The starting design was a helical minibinder of 93 residues, set against an ester cyclase from Roseobacteraceae, or possibly one domain of it.

The target sequence was: MAHGEAQIGPEGYLADYHRWRAAFPDGQVKVVNVITGGDGPDGWAVVEFLNRGTQTGPLHSTLGEFPRSGRRMEVRYCSVMRVQDGKVVEGRDYFDSASIARQLGLVD

The starting binder was: STESAVIVIIIIQFLLQNAKSPKELREKIKEEGAEKLAKKFVEEFFIDDDETREIITDLLEIAFKFIVENPEDDDDDLDSLFKKLFKYLAENL

The two are predicted to dock like this:
Amino acid sequence: MAHGEAQIGPEGYLADYHRWRAAFPDGQVKVVNVITGGDGPDGWAVVEFLNRGTQTGPLHSTLGEFPRSGRRMEVRYCSVMRVQDGKVVEGRDYFDSASIARQLGLVD
Amino acid sequence: STESAVIVIIIIQFLLQNAKSPKELREKIKEEGAEKLAKKFVEEFFIDDDETREIITDLLEIAFKFIVENPEDDDDDLDSLFKKLFKYLAENL
């Protein structure tokens, strides 16, 4: 679940939203930190999020498909985005996948 | 700009977190006022730079005004509103 690219267009953001809402219908997202850097039209941004919810639906992830567990999850993650000519040209999401797996009962 | 990319993400998270429908979102913005709601929203973040905080606040106010002033259409749902907002911000910021 630690993976390289964040979705950078509106369809990508909506797909991520619908995927997470399917797994966590009671899901909540809070923005924790916003950090920017760089000069002029080239730069980068970091946004830290706090996600929480109860997995009452199936989870579709890069690690596989997991049936609902009924367990709560709380995870902090950050999106790191590179900006070029005023546009997001790449992004990565970083999070503790071992913690998520333990919380959802996928491992010990 | 860097700030524009961050604002788009924040607006997505705000819309997804707090709205059940475009109508309810518009009503909340009308009740609070676009400027006041933008300021209240930004006060919930740690932002490490006053200039960035001002830019984000201004952009959020612009986004909230767009949401209230954009007419509803036959396919008015949160996905459609988000796509219109994303396009508007990308073209004007």
């Amino acid at each position: 679940m630690a993976h390289g690219e964040a979705q950078i267009g509106p369809e990508g953001y909506l797909a991520d939203y619908h995927r997470w809402r399917a797994a966590f219908p009671d899901g909540q997202v809070k923005v924790v930190n916003v950090i920017t850097g760089g000069d002029g039209p080239d730069g980068w941004a970091v946004v830290e999020f706090l996600n929480r919810g109860t997995q009452t639906g199936p989870l579709h992830s890069t690690l596989g498909e997991f049936p609902r567990s009924g367990r709560r999850m709380e995870v902090r993650y950050c999106s790191v985005m590179r900006v070029q000519d005023g546009k997001v040209v790449e992004g990565r999401d970083y999070f503790d996948s071992a913690s998520i797996a333990r919380q959802l009962g996928l491992v010990d | 700009s860097t700030e524009s990319a961050v604002i788009v993400i924040i607006i997505i998270q705000f819309l997804l977190q707090n709205a059940k429908s475009p109508k309810e979102l518009r009503e909340k913005i009308k009740e609070e006022g676009a400027e006041k709601l933008a300021k209240k929203f930004v006060e919930e973040f740690f932002i490490d730079d006053d200039e960035t905080r001002e830019i984000i606040t201004d952009l959020l106010e612009i986004a909230f005004k767009f949401i209230v002033e954009n007419p509803e259409d036959d396919d008015d749902d949160l996905d459609s509103l988000f796509k219109k907002l994303f396009k508007y911000l990308a073209e004007n910021l």

Every structure and binding outcome described here came from a computational prediction, and none was measured.

The binder's first helix lay across the target's strands, touching Val29, Val34, Ala45 and Phe49, and reached Tyr13 and Tyr17 on a target helix. Its fifth helix met the same target helix from Pro10 to His18, while binder Phe45 and Phe46 sat along the strand bearing target Val31. Each new design was made from the best so far, the working design.

The first design changed lysine 83 to serine, and predicted binding was reduced. On the fifth helix, the lysine had formed a salt bridge with target Glu11 and rested against Leu14. Serine was probably too short for either role, though the complex could not be placed reliably.

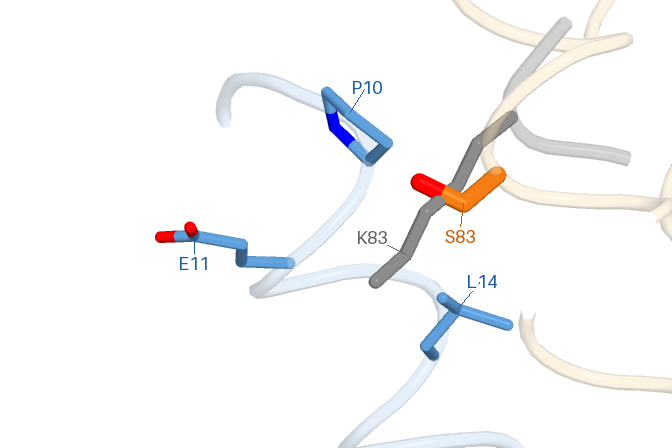
Lysine 83 to serine, with the old side chain gray, the new one orange, and target Pro10, Glu11 and Leu14 blue. In every panel, a dashed line is a polar contact in that particular model; the text counts only contacts that most of the models share.

Changing aspartate 79 to phenylalanine lowered predicted affinity. The aspartate had touched target Leu14 and hydrogen-bonded to His18. Phenylalanine cannot make that bond, a plausible cause, but no dependable pose emerged to check it against.

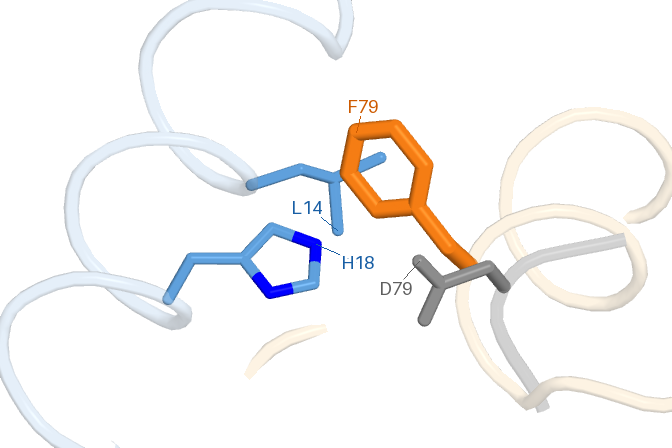
Aspartate 79 to phenylalanine, beside target Leu14 and His18.

Phenylalanine 82 to isoleucine improved predicted binding. The ring had touched target Pro10, Tyr13 and Leu14, whereas isoleucine reached only Leu14. However, binder Ile10 gained target Val31, and binder Leu16 gained target Tyr13 and a backbone hydrogen bond with Tyr17. The smaller side chain may have let the first helix settle closer. This became the working design.

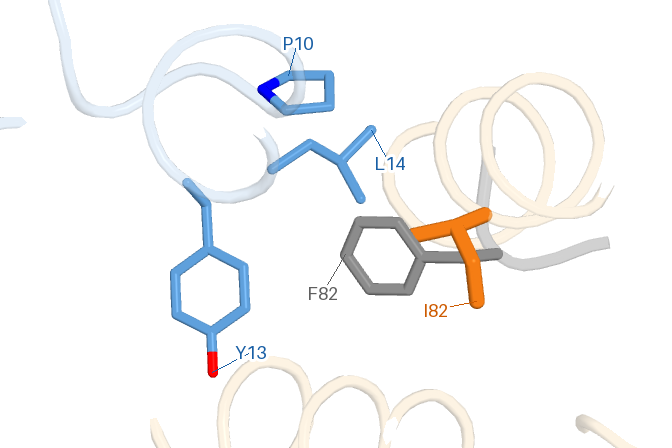
Phenylalanine 82 to isoleucine, with target Pro10, Tyr13 and Leu14.

The next design combined alanine 5 to tryptophan with aspartate 79 to glutamine, and predicted affinity was far lower. Tryptophan may have crowded the alanine's place against target Val83 and Lys87, while glutamine removed the charge beside target His18. The pose was uncertain, and neither substitution could be blamed alone.

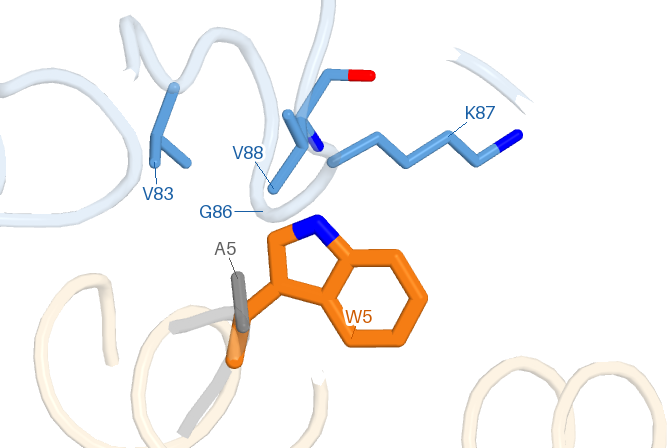
Alanine 5 to tryptophan, near target Val83, Lys87 and Val88.

Glutamine 17 to arginine, together with lysine 83 to tyrosine, was expected to hurt binding. The glutamine had hydrogen-bonded to the backbone of target Val29, and the lysine had lain against target Glu11 and Leu14. Disturbing either could have mattered, but the new arrangement was too doubtful to interpret.

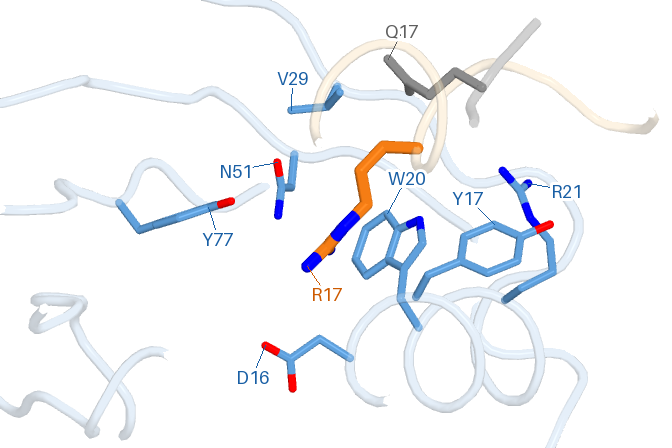
Glutamine 17 to arginine, among target Tyr17, Trp20, Arg21 and Val29.

With leucine 16 to methionine and glutamate 91 to lysine, predicted binding was reduced. Methionine kept the leucine's contacts with target Tyr13, Leu14 and Tyr17, but the backbone hydrogen bond moved from Tyr17 to Arg21. Binder position 91 had no lasting contact either way, so the contacts offered little explanation.

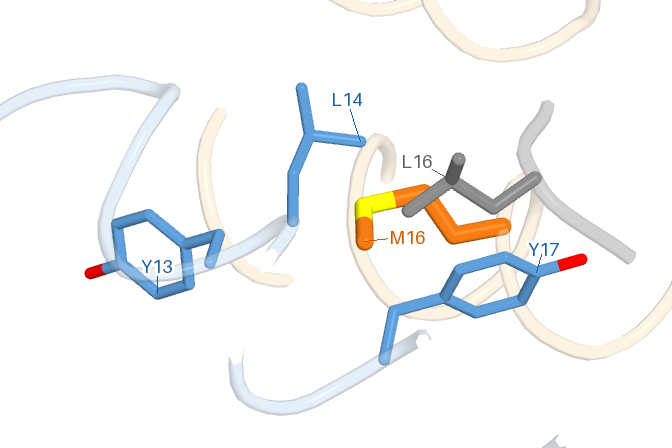
Leucine 16 to methionine, against target Tyr13, Leu14 and Tyr17.

Phenylalanine 86 to tryptophan gave higher predicted affinity. Phenylalanine had touched only target Pro10, while the larger indole spread over Gly9, Pro10 and Tyr13. That broader cover probably helped, along with new contacts elsewhere to target Met81, Gln28 and Lys30, although binder Ile82 lost target Leu14. The tryptophan was carried forward.

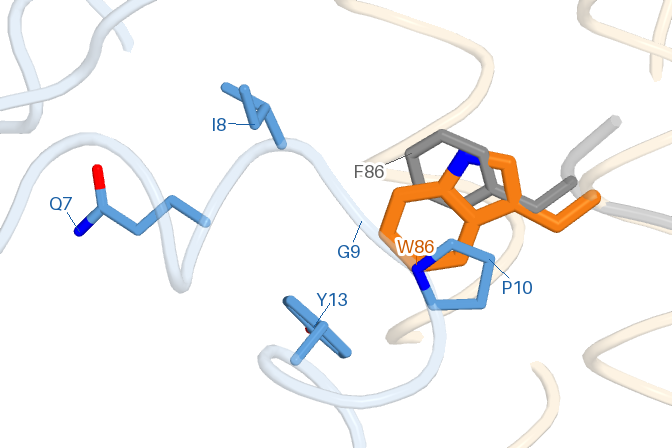
Phenylalanine 86 to tryptophan, with target Gly9, Pro10 and Tyr13.

Isoleucine 10 to leucine came with phenylalanine 45 to asparagine, and predicted binding improved. Binder position 10 traded target Val31 and Val47 for Phe49. At the end of the third helix, position 45 exchanged ring packing on target Val31 for a hydrogen bond between the backbones, and binder Phe14 now covered that valine. The credit could not be divided, and both substitutions entered the working design.

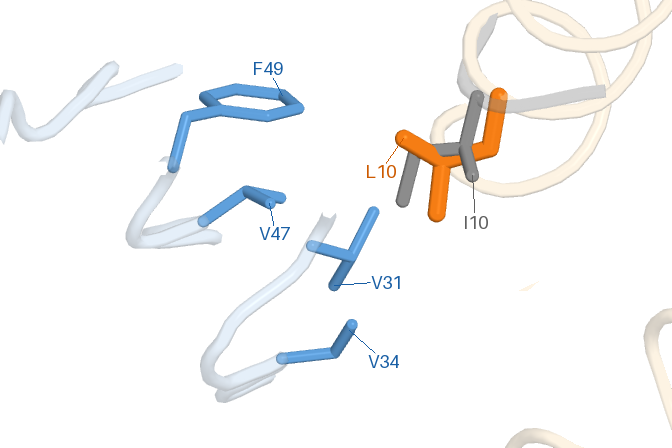
Isoleucine 10 to leucine, among target Val31, Val34, Val47 and Phe49.

Pairing glutamate 24 to threonine with phenylalanine 46 to aspartate lowered predicted affinity. Position 24 made no stable contact before or after. In the binder's loop, Asp46 replaced the ring's packing on target Val31 with a backbone hydrogen bond, while its neighbours Asn45 and Ile47 lost their backbone pairing with that valine. This rearrangement seemed the likelier cause.

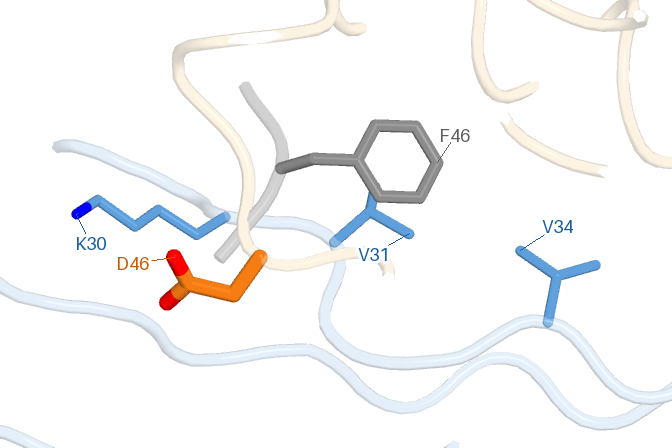
Phenylalanine 46 to aspartate, beside target Lys30, Val31 and Val34.

Glutamate 3 to lysine plus leucine 10 to alanine greatly reduced predicted binding. The lysine lay against target Val34 and Thr36, where glutamate had only grazed Thr36. Alanine gave up target Phe49 and scarcely reached Val31, and binder Gln13 and Phe14 lost their respective contacts with those residues. An underfilled hydrophobic patch was a reasonable inference, though the lysine may have contributed.

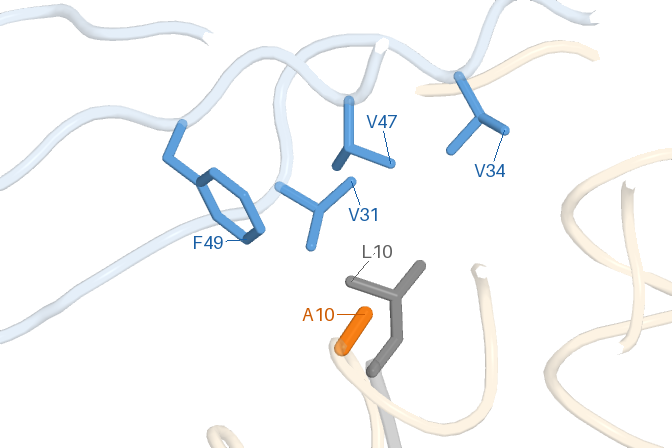
Leucine 10 to alanine, with target Val31, Val34, Val47 and Phe49.

Threonine 2 to valine left predicted binding essentially unchanged. The threonine's hydrogen bonds to the backbone of target Gly40 and Gly43 disappeared, but the similarly shaped valine still touched target Thr36, Gly43 and Val83 and added Asp42. Fit may have counted for more than the hydroxyl. The working design kept threonine.

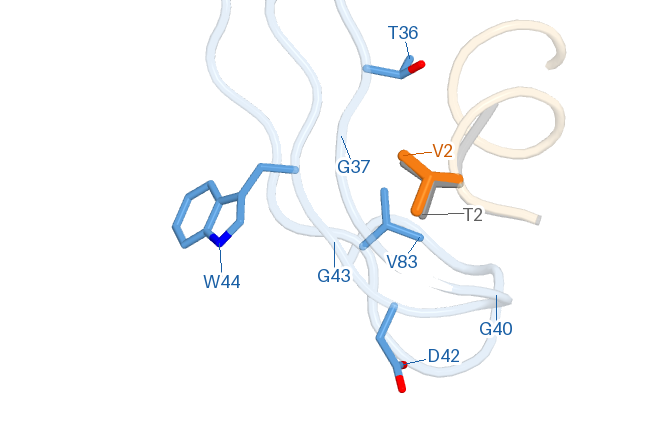
Threonine 2 to valine, near target Thr36, Gly40, Asp42, Gly43 and Val83.

For lysine 83 to isoleucine with alanine 90 to glutamate, predicted affinity stayed about the same. Isoleucine lost target Glu11 but held Leu14, and glutamate reached target Lys87, where alanine had had no regular partner. Set beside the earlier serine, this suggested that packing on Leu14 mattered more than charge at binder position 83. Neither substitution was kept.

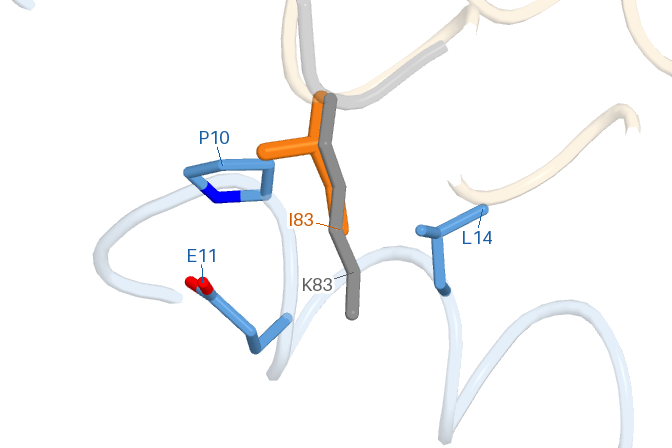
Lysine 83 to isoleucine, beside target Pro10, Glu11 and Leu14.

Isoleucine 62 to leucine made no appreciable difference to predicted binding. Neither side chain engaged the target from this spot on the fourth helix, and the isoleucine stayed.

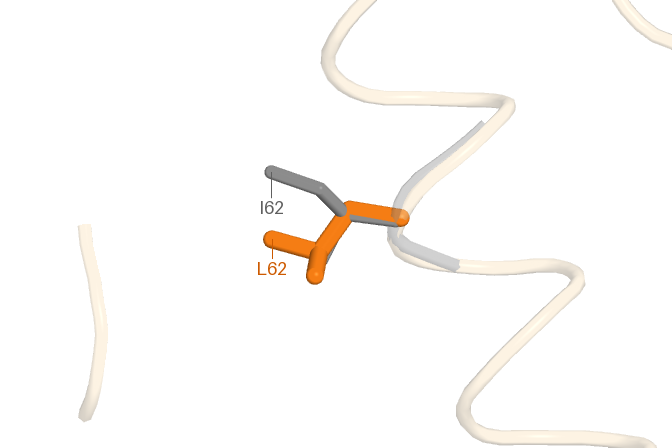
Isoleucine 62 to leucine, with no target residue near enough to draw.

Alanine 90 to glutamate, now alone, left predicted affinity about level. The glutamate again met target Lys87, but the opposite charges brought no evident benefit, perhaps because water screened them. It was not adopted.

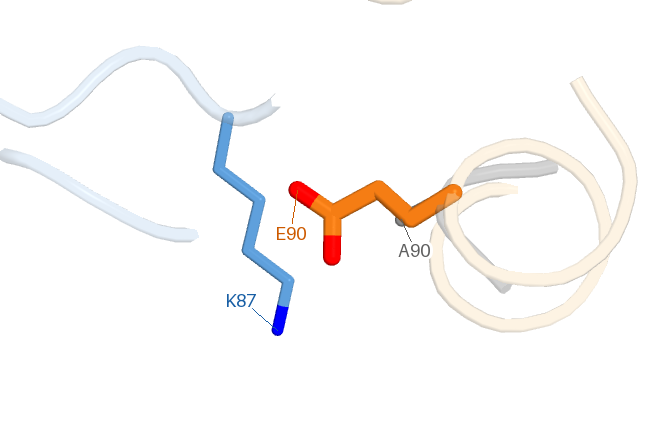
Alanine 90 to glutamate, with target Lys87.

Asparagine 45 to aspartate was expected to hurt binding. The position lost its backbone hydrogen bond to target Val31, as did binder Ile47, and binder Phe14 left that valine too. Since the two side chains are nearly the same size, the new charge may have unsettled the pairing with the strand.

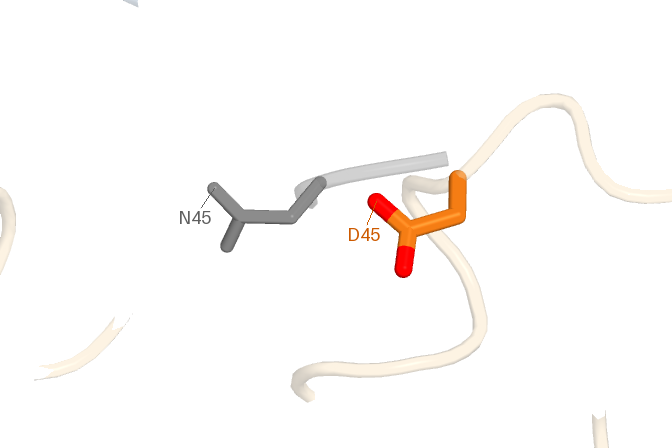
Asparagine 45 to aspartate, with the old binder laid onto the new pose and no target residue near enough to draw.

After leucine 16 to tyrosine, predicted affinity was much lower. Tyrosine retained target Leu14 and Tyr17 but lost Tyr13. On the binder's fifth helix, Asp79 stopped packing against target His18, and Ile82 against target Leu14. The bulky ring may therefore have disturbed how both binder helices met the target helix.

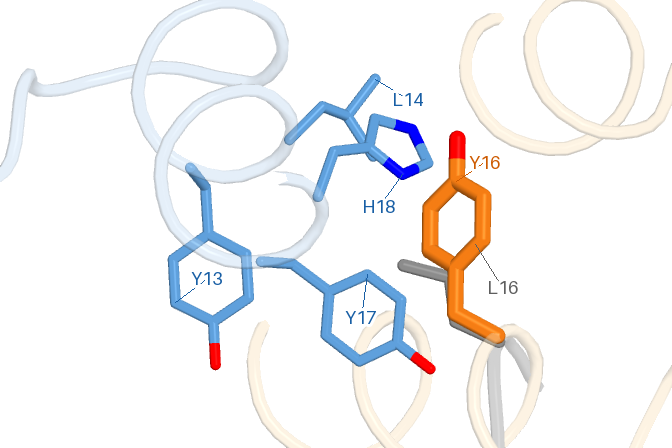
Leucine 16 to tyrosine, against target Tyr13, Leu14, Tyr17 and His18.

Changing leucine 10 to valine reduced predicted binding. Valine touched target Val47 instead of Phe49, and binder Gln13 lost Phe49 as well. Like isoleucine and alanine, valine apparently lacked the shape to reach that ring.

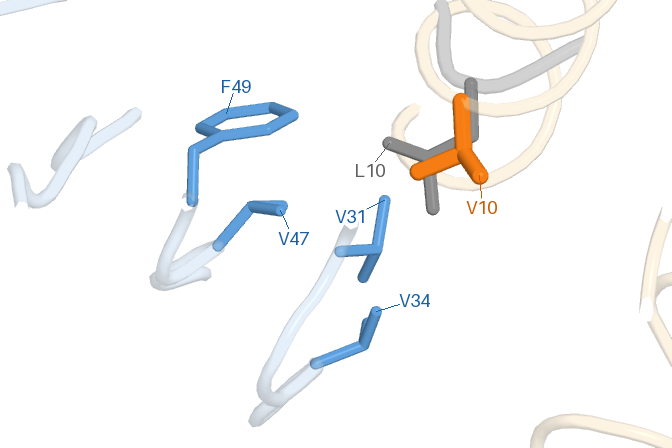
Leucine 10 to valine, among target Val31, Val34, Val47 and Phe49.

With alanine 5 to leucine and isoleucine 47 to phenylalanine, predicted binding was sharply reduced. Leucine added target Val88 to the alanine's contacts, but binder Thr2 lost hydrogen bonds to target Gly40 and Gly43, as though the helix tip had been pushed away. In the loop, phenylalanine kept target Lys30 and Val31 but lost Val32. Either substitution could have been responsible.

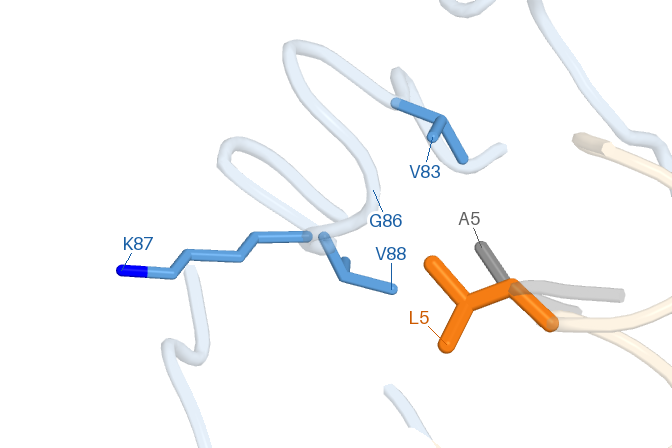
Alanine 5 to leucine, near target Val83, Lys87 and Val88.

The best design overall carried isoleucine 10 to leucine, phenylalanine 45 to asparagine, phenylalanine 82 to isoleucine and phenylalanine 86 to tryptophan. Its predicted binding was greatly improved over the start, and its interface was modelled with confidence.

Its sequence was: STESAVIVILIIQFLLQNAKSPKELREKIKEEGAEKLAKKFVEENFIDDDETREIITDLLEIAFKFIVENPEDDDDDLDSLIKKLWKYLAENL

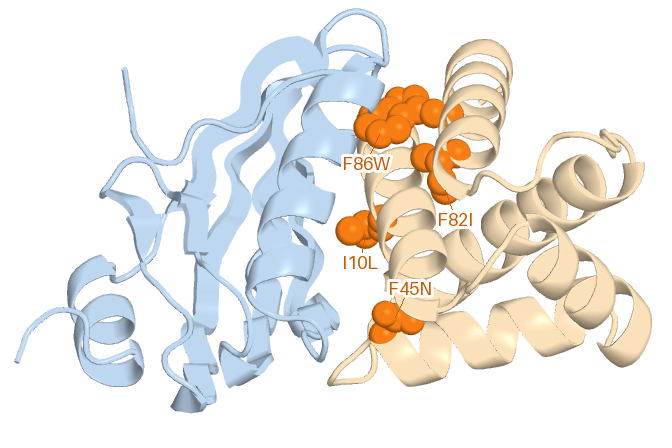
The whole final complex, with the target pale blue, the binder pale orange, and side chains that differ from the start as orange spheres.

Against this target, the predictions favored hydrophobic side chains of well-matched size on two surfaces. On the target helix, that meant binder Leu16 against Tyr13, Leu14 and Tyr17, a compact isoleucine at binder position 82, and a broad tryptophan at 86 over target Gly9, Pro10 and Tyr13. They also favored keeping binder Asp79 beside target His18, and lysine or isoleucine at 83 to reach target Leu14. On the strands, they favored binder Leu10 against target Phe49, with binder Asn45 and Ile47 pairing their backbones with target Val31 while binder Phe14 and Phe46 covered it.

The predictions argued against shrinking binder position 10, and against tyrosine at 16, aspartate at 45, phenylalanine at 79 and serine at 83. Bulk at position 5 and aspartate at 46 also looked unfavorable, though these appeared only alongside other substitutions. Positions 2, 62 and 90 tolerated the changes tried, with no predicted gain.